# Reading an antibody interface with an IPExxxVDY family protein

The target was an IPExxxVDY family protein from Flavobacteriia: MCHFKIINRTSNGFLLFCPKRNLYNVSFNNLTFNFDPSEMFSFISFLDKIDTNYWEKEYENSIYEKKIPIPTLQSNFIILLNRNELNELRILLDFKTLKQLLKSGEINYKIIYN

The starting antibody Fv, numbered sequentially along each chain, was: VH: DVQLQESGPSLVKPSQTLSLTCSVTGDSITNDFWSWIRKFPGNRLEYMGYVYDDDFPYYNPSLKSRISITRDTSKNQYYLDLNSVTTEDTATYYCANFELEYWGQGTLVTVSA VL: DIVLTQSPATLSVTPGNSVSLSCRASQSVKKSLHWYQQKSHESPRLLIKYASHLASGIPSRFRGRGRGTRFRLSINSVETEDFGMYFCQQSYSAVKTFGGGTKLEIK

Predicted starting complex, target first:
């Protein structure tokens, strides 16, 4: 059984960790990610390298309101974020930042698995 | 820059409790999960467990109910208690962060009558 | 527990030559495999994280590769400061485990 701890929270997301399974659950807007530690590291590293200015300029004259593409493993599926959403997601995943307002809680959540 | 320092007795008698302190400087202990690791004679390393807060420890099943890892945020310290020690618990004990990137210098604890 | 088996146990090398160290996992750890150096009377030093990512401040002569159950650490043009013990460590499972180590010594 996975007893999830809330280890970070933002306006539009939360980050859960299950110690027994070494599993991260990231909820952000309508998205939920289940990561093992190496997947979590890779995702954070990818987000850190995104050049927001480049993508905003690349799609400046496009029909897309959200201009920052986040590729997925599914070749016909791309997540679009705006600058504010990307920045919030980076903050959510930087759980070594002080989260003085979050209370410790062990919660037996059912999560959506892959 | 994060620094960790182990402290505690270097000699413990069998059946007693081994108690160590890790002092963390350069970061708040609320910002990470904090680990204990030990190295036995013969270079075998064993991960003992970690703590995030008082309700969220993880312990290596090999240590079962003998181990307790706790923290004190006001002192920026966390602690290892290992109960009912035997000579087989003689090792160098290290504190480290969750991803084992920052390590203390290690403290040798000998269990001997 | 996930058992990590390192080989060889000891590797003798003349400075300037290159070496490769092996770590095999008893089951897949995906890319959650890390490499440490430990010299006498020192604490472990992280070299490579997540199979192939060089840790901060580590010289580029260190290189990691692998995934799943088979991993290697390469050291190009070994320098005198590189002699010591090398450990692999997995973080795929909640109970982290270490390999038994490879001693790198001067030939």
């Amino acid at each position: 059984m996975c007893h999830f701890k809330i280890i970070n929270r933002t306006s539009n997301g939360f980050l859960l960790f299950c110690p027994k399974r070494n599993l991260y659950n990231v909820s952000f807007n309508n998205l939920t990610f289940n990561f093992d530690p190496s997947e979590m590291f890779s995702f954070i590293s990818f987000l850190d390298k995104i050049d927001t200015n480049y993508w905003e300029k690349e799609y400046e004259n496009s029909i897309y309101e959200k201009k920052i593409p986040i590729p997925t493993l599914q070749s016909n599926f791309i997540i679009l974020l705006n600058r504010n959403e990307l920045n919030e997601l980076r903050i959510l995943l930087d759980f070594k930042t002080l989260k003085q307002l979050l209370k410790s809680g062990e919660i037996n959540y059912k999560i959506i698995y892959n | 820059d994060v620094q960790l320092q182990e402290s505690g007795p270097s000699l413990v008698k069998p059946s007693q409790t081994l108690s160590l302190t890790c002092s963390v400087t350069g970061d708040s202990i609320t910002n990470d999960f904090w680990s204990w690791i030990r190295k036995f004679p013969g270079n075998r390393l064993e991960y003992m467990g970690y703590v995030y807060d008082d309700d969220f420890p993880y312990y290596n099943p090999s240590l079962k109910s003998r181990i307790s890892i706790t923290r004190d945020t006001s002192k920026n310290q966390y602690y290892l208690d290992l109960n009912s020690v035997t000579t087989e618990d003689t090792a160098t004990y290290y504190c480290a962060n969750f991803e084992l990137e920052y390590w203390g210098q290690g403290t040798l604890v000998t269990v001997s009558a | 527990d996930i058992v990590l088996t390192q080989s060889p146990a000891t590797l003798s090398v003349t400075p300037g030559n290159s070496v490769s160290l092996s770590c095999r996992a008893s089951q897949s750890v995906k890319k959650s495999l890390h490499w440490y150096q430990q010299k006498s009377h020192e604490s472990p030093r992280l070299l490579i994280k997540y199979a192939s990512h060089l840790a901060s401040g580590i010289p580029s002569r260190f290189r990691g590769r692998g995934r799943g159950t088979r991993f290697r650490l390469s050291i190009n043009s070994v320098e005198t400061e590189d002699f010591g013990m090398y450990f692999c460590q997995q973080s795929y499972s909640a109970v982290k485990t270490f390999g038994g180590g490879t001693k790198l010594e001067i030939k």

All structures and outcomes here were computational predictions, and none was checked by experiment.

## Aromatic residues facing the target

With isoleucine in place of light-chain Tyr50, predicted binding came out far weaker than for the template, meaning the best design so far, here the starting antibody. In CDR-L2, the tyrosine had rested against target Pro37, Ser38 and Phe41. A short, branched side chain probably could not cover that surface as a broad ring did, although the variant gave no reliable structure in which to check this.

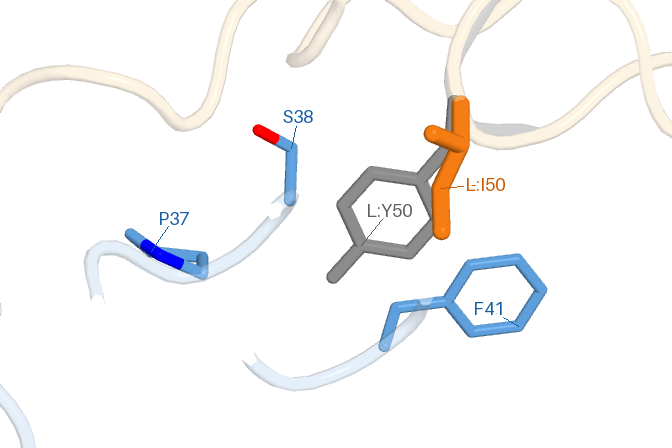
Isoleucine (orange) in place of light-chain Tyr50 (gray), with target Pro37, Ser38 and Phe41 (blue), the variant overlaid on the template's pose. Here and below, any dashes link polar atoms that lie close in one sampled model; the text follows the consensus of the predictions, so the two can differ.

Isoleucine in place of light-chain His53 was predicted to weaken affinity greatly. This CDR-L2 histidine had also lain against target Phe41, and the variant could not be placed on the target with confidence. Since isoleucine is the more hydrophobic residue, the position may have needed a flat ring or some polarity.

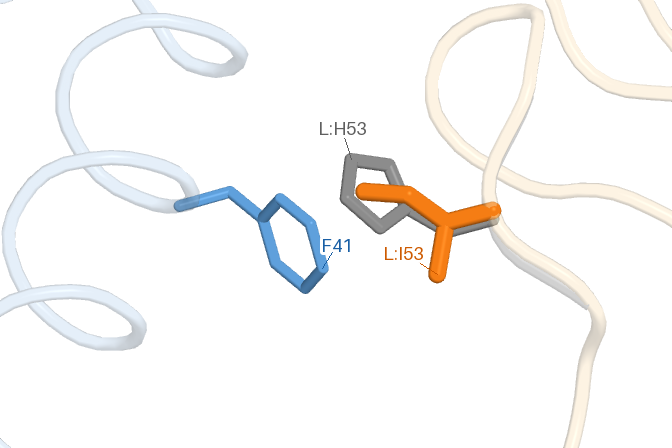
Isoleucine in place of light-chain His53, overlaid on the template's pose, with target Phe41.

The variant with threonine in place of light-chain Tyr92 was expected to be much less able to bind. The CDR-L3 tyrosine had leaned on target Asp36, whereas the variant's binding mode was uncertain. Threonine kept a hydroxyl group, which suggested that the ring's reach and surface were what mattered.

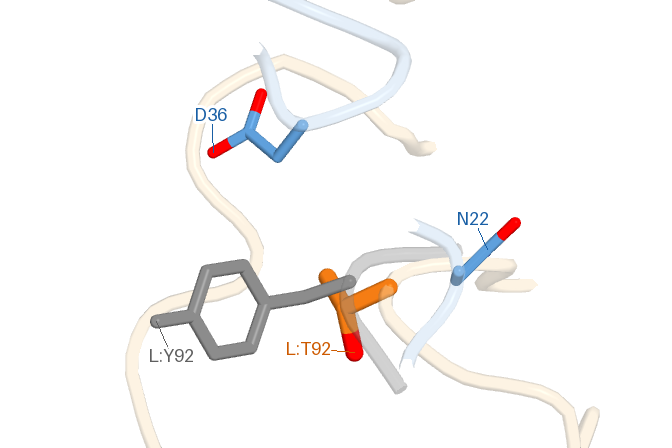
Threonine in place of light-chain Tyr92, with target Asn22 and Asp36.

Tyrosine in place of heavy-chain Phe33 was modelled as strongly affinity-reducing. The CDR-H1 phenylalanine had met target Phe17, a pairing of nonpolar rings. No trustworthy complex emerged for the variant, but the only chemical difference was a hydroxyl, which may have lacked room or a hydrogen-bonding partner. The starting antibody remained the template.

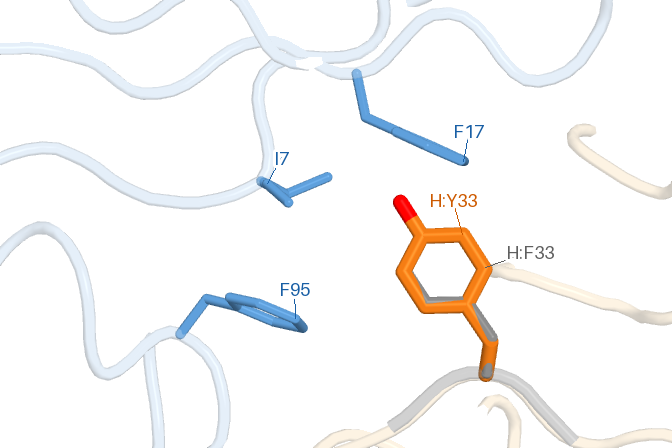
Tyrosine in place of heavy-chain Phe33, overlaid on the template's pose, with target Ile7, Phe17 and Phe95.

## The second loop of each chain

The next variant put lysine in place of heavy-chain Ser28 and histidine in place of heavy-chain Tyr52, and the pair kept predicted binding about steady. Position 28, in CDR-H1, made no lasting target contact with either side chain. In CDR-H2, histidine preserved the tyrosine's packing against target Lys5 and added a hydrogen bond to it. Such bonds replace bonds to water and often bring little net gain. Neither mutation was kept.

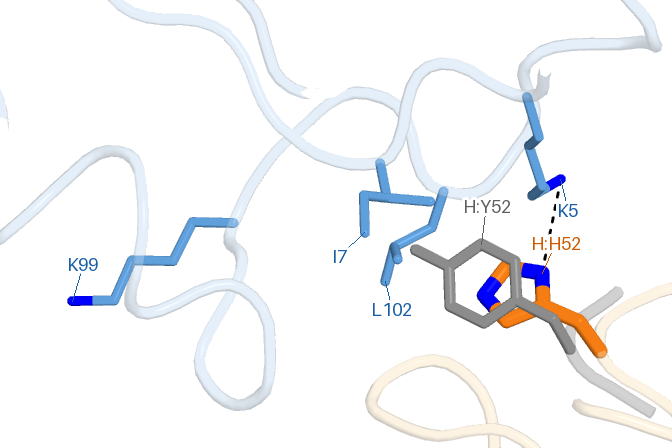
Histidine in place of heavy-chain Tyr52, with target Lys5, Ile7, Lys99 and Leu102.

Putting phenylalanine in place of heavy-chain Tyr52 was expected to make binding tighter, and this variant became the template. Where tyrosine had packed against target Lys5, phenylalanine only grazed target Ile7, and heavy-chain Tyr50 lost its packing against target Pro19. These contacts did not explain the gain, though a less polar side chain may have suited the site.

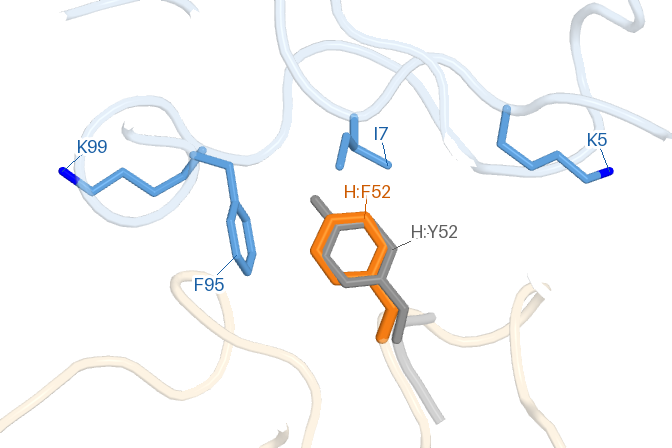
Phenylalanine in place of heavy-chain Tyr52, with target Lys5, Ile7, Phe95 and Lys99.

With isoleucine in place of light-chain Tyr50, now on the new template, computed binding again came out far weaker. Removing the ring that covered target Pro37, Ser38 and Phe41 once more left no dependable structure. The heavy-chain improvement apparently could not make up for this light-chain contact, and the tyrosine stayed.

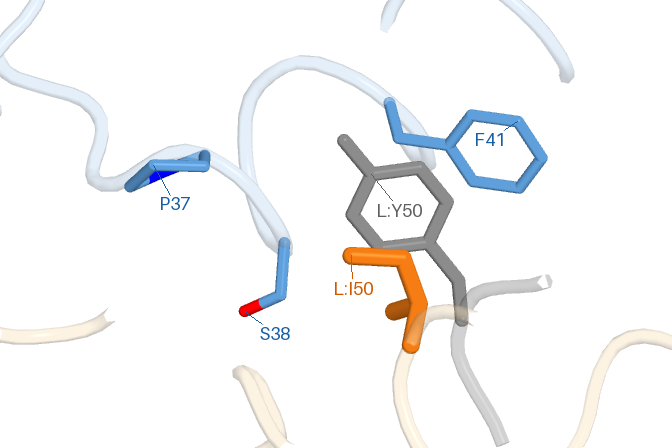
Isoleucine in place of light-chain Tyr50, with target Pro37, Ser38 and Phe41.

Glycine in place of heavy-chain Asp55 improved predicted affinity and was carried forward. Neither residue held a steady contact with the target, but the contacts around this CDR-H2 position shifted. Heavy-chain Phe52 settled against target Phe17 and Pro19, and heavy-chain Asp54 formed a salt bridge with target Lys5. Meanwhile, heavy-chain Phe33 and Phe56 lost their packing against target Phe17 and Pro19, respectively. Glycine allows backbone angles that other residues disfavor, so it may have let the loop present its other side chains better.

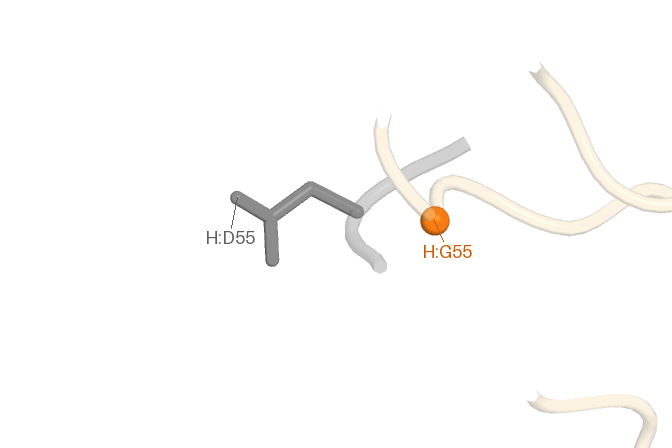
Glycine in place of heavy-chain Asp55, with the previous binder overlaid on the new pose and no target residue near enough to draw.

## The first and second loops of both chains

The variant with asparagine in place of light-chain Ser32 was predicted to be better able to bind, and it became the template. In CDR-L1, serine had hydrogen-bonded to the backbone of target Ser38. Asparagine kept that bond, added hydrogen bonds to target Asp36 and Ser38, and packed against the latter. Its amide can both donate and accept hydrogen bonds, which probably suited this polar patch. The gain came even though heavy-chain Tyr58 lost its packing against target Pro19, and light-chain Ser93 its backbone hydrogen bond to target Asn22.

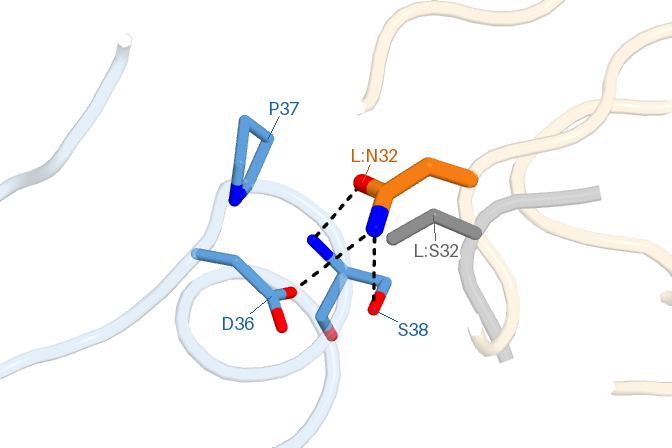
Asparagine in place of light-chain Ser32, with target Asp36, Pro37 and Ser38.

Glycine in place of heavy-chain Asn31, together with leucine in place of heavy-chain Phe52, was modelled as affinity-enhancing, and both entered the template. Position 31, in CDR-H1, went from brushing target Lys99 to brushing target Lys96. Leucine kept the packing against target Lys5 and Pro19 but gave up target Phe17, which heavy-chain Phe33 regained.

Heavy-chain Tyr58 also returned to target Pro19, while heavy-chain Glu99 lost a salt bridge with target Lys96 and light-chain Tyr92 lost a backbone hydrogen bond to target Asn22. The smaller leucine may have made room for nearby rings, but neither mutation could be credited alone.

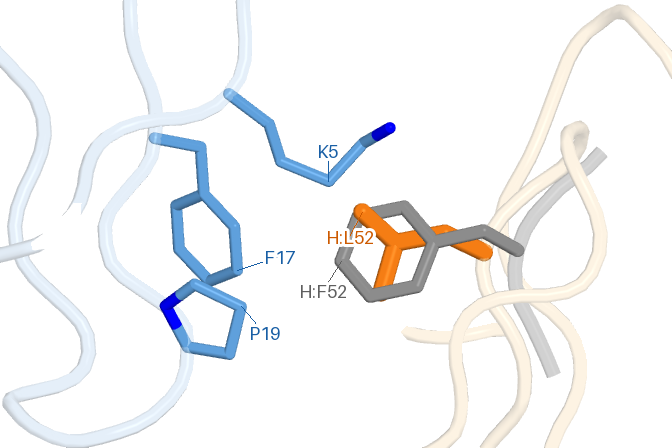
Leucine in place of heavy-chain Phe52, with target Lys5, Phe17 and Pro19.

Aspartate in place of light-chain Ser52 kept computed binding roughly steady and was not adopted. Although it lay between light-chain Tyr50 and His53, this position had no persistent target contact before or after, so the new charge presumably had no partner.

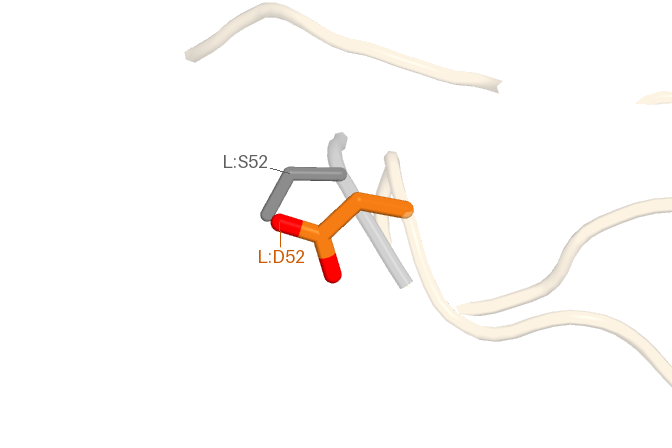
Aspartate in place of light-chain Ser52, with no target residue close enough to show.

Putting arginine in place of heavy-chain Tyr50 was expected to make binding far weaker. The CDR-H2 tyrosine had only skimmed target Phe17 and Pro19. Arginine made a hydrogen bond to the backbone of that proline, but heavy-chain Tyr58 no longer packed against it. The new bond probably could not repay the cost of a charge beside a nonpolar patch, and the mutation was dropped.

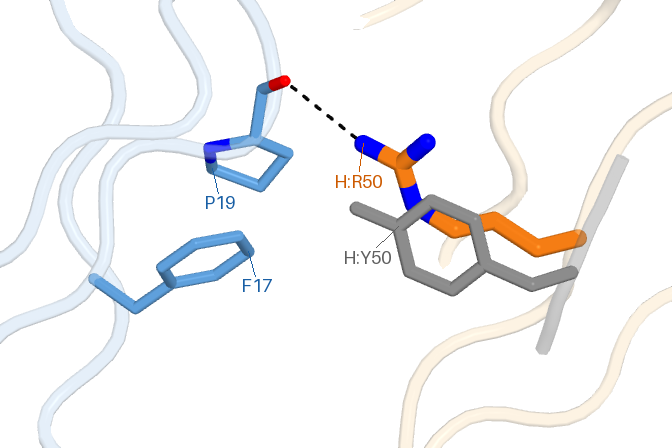
Arginine in place of heavy-chain Tyr50, with target Phe17 and Pro19.

With glycine in place of heavy-chain Asp54 and glutamine in place of light-chain Asn32, predicted binding came out far weaker than for the template, which was retained. The antibody sat differently on the target. The salt bridge to target Lys5 was gone, and the glycine lay in faint contact with target Asn22 and Pro37. Glutamine hydrogen-bonded to target Arg9 instead of Asp36 and Ser38. Both mutations removed polar contacts, so either or both could have caused the loss.

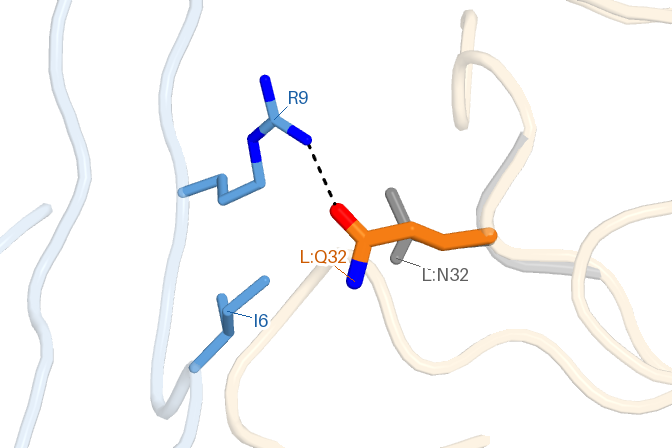
Glutamine in place of light-chain Asn32, with target Ile6 and Arg9, the previous binder overlaid on the new pose.

Asparagine in place of heavy-chain Gly31, combined with leucine in place of heavy-chain Tyr58, left predicted affinity about as it was, and neither was kept. The restored asparagine packed against target Lys103, whereas glycine had just grazed target Lys96. In CDR-H2, leucine took over the tyrosine's contact with target Pro19. This hinted that glycine was not essential at position 31, although opposing effects of the two mutations could have cancelled.

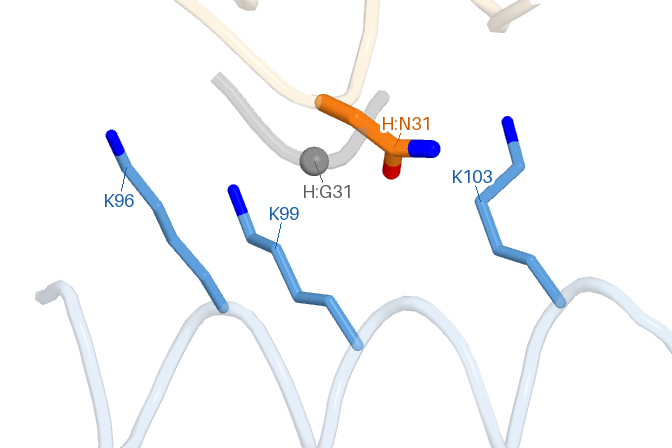
Asparagine in place of heavy-chain Gly31, with target Lys96, Lys99 and Lys103.

## CDR-L3 and CDR-H1

The variant with threonine in place of light-chain Val95 was predicted to be about as able to bind as the template, which stayed unchanged. These similarly shaped side chains made no stable target contact from CDR-L3. Heavy-chain Tyr58 lost its packing against target Pro19 at no evident cost, suggesting that this contact was dispensable.

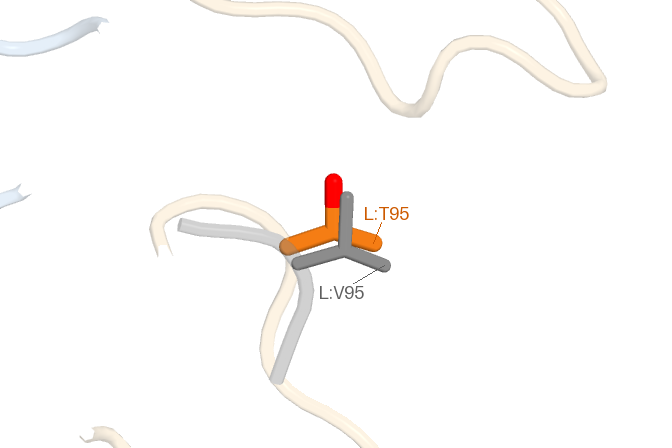
Threonine in place of light-chain Val95, with no target residue within drawing range.

Tyrosine in place of heavy-chain Asp27 was modelled as roughly affinity-neutral and was set aside. The CDR-H1 aspartate had hydrogen-bonded to target Gln100, while tyrosine made only glancing contact with target Lys96 and Gln100. That hydrogen bond therefore seemed to contribute little.

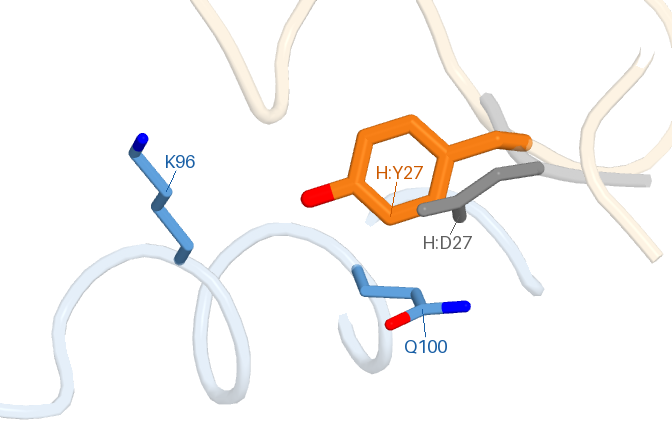
Tyrosine in place of heavy-chain Asp27, with target Lys96 and Gln100.

Glutamate in place of light-chain Ser93 kept predicted binding about level and was not retained. Both residues made only marginal contact with target Asn22 from CDR-L3, and the added charge found no salt-bridge partner on the target.

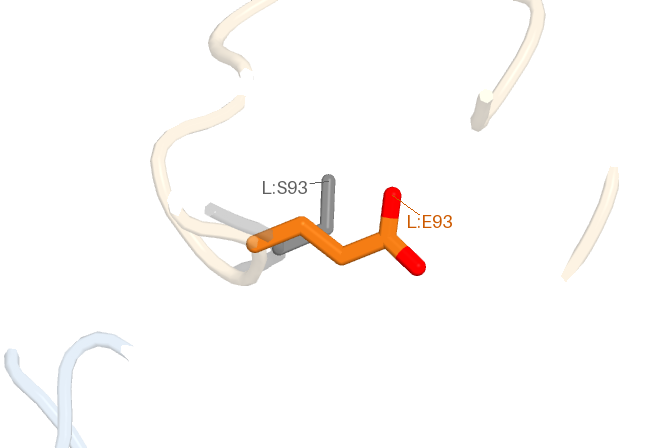
Glutamate in place of light-chain Ser93, with no target residue near enough to appear.

## The interface as a whole

The best design carried glycine in place of Asn31, leucine in place of Tyr52 and glycine in place of Asp55 in the heavy chain, and asparagine in place of light-chain Ser32. It was predicted to bind far better than the starting antibody, through a confidently modelled interface.

Its sequence was: VH: DVQLQESGPSLVKPSQTLSLTCSVTGDSITGDFWSWIRKFPGNRLEYMGYVLDDGFPYYNPSLKSRISITRDTSKNQYYLDLNSVTTEDTATYYCANFELEYWGQGTLVTVSA VL: DIVLTQSPATLSVTPGNSVSLSCRASQSVKKNLHWYQQKSHESPRLLIKYASHLASGIPSRFRGRGRGTRFRLSINSVETEDFGMYFCQQSYSAVKTFGGGTKLEIK

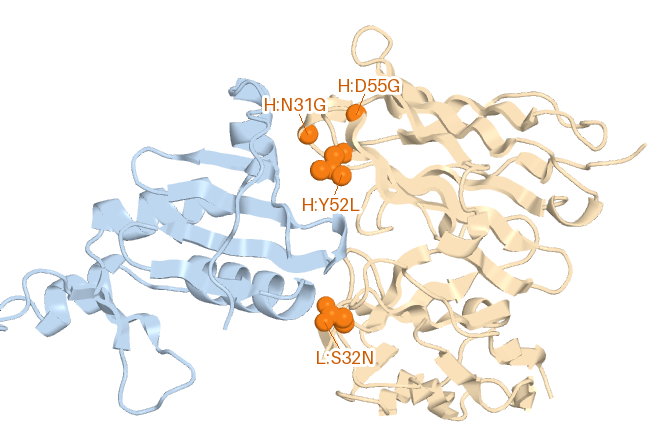
The final complex, with the target in pale blue, the antibody in pale orange and the side chains that differ from the start as orange spheres.

In the light chain, the predictions favored rings: Tyr50 across target Pro37, Ser38 and Phe41, His53 against target Phe41, and Tyr92 against target Asp36. They also favored asparagine at light-chain position 32, hydrogen-bonded to target Asp36 and Ser38. Light-chain Lys30 formed salt bridges with target Asp36 and Glu39, though its importance was never tested.

In the heavy chain, the predictions favored nonpolar packing around target Phe17 and Pro19, with phenylalanine at position 33 and a hydrophobic residue, phenylalanine or leucine, at position 52. Heavy-chain Phe56 and Phe98 shared this patch but were never varied. Glycine was preferred at heavy-chain position 55, beside the acidic Asp53 and Asp54, which paired with target Lys99 and Lys5, respectively.

The predictions argued against trading the light-chain rings for smaller branched residues, adding a hydroxyl to heavy-chain Phe33, placing arginine at heavy-chain position 50, or giving up heavy-chain Asp54 and light-chain Asn32 together.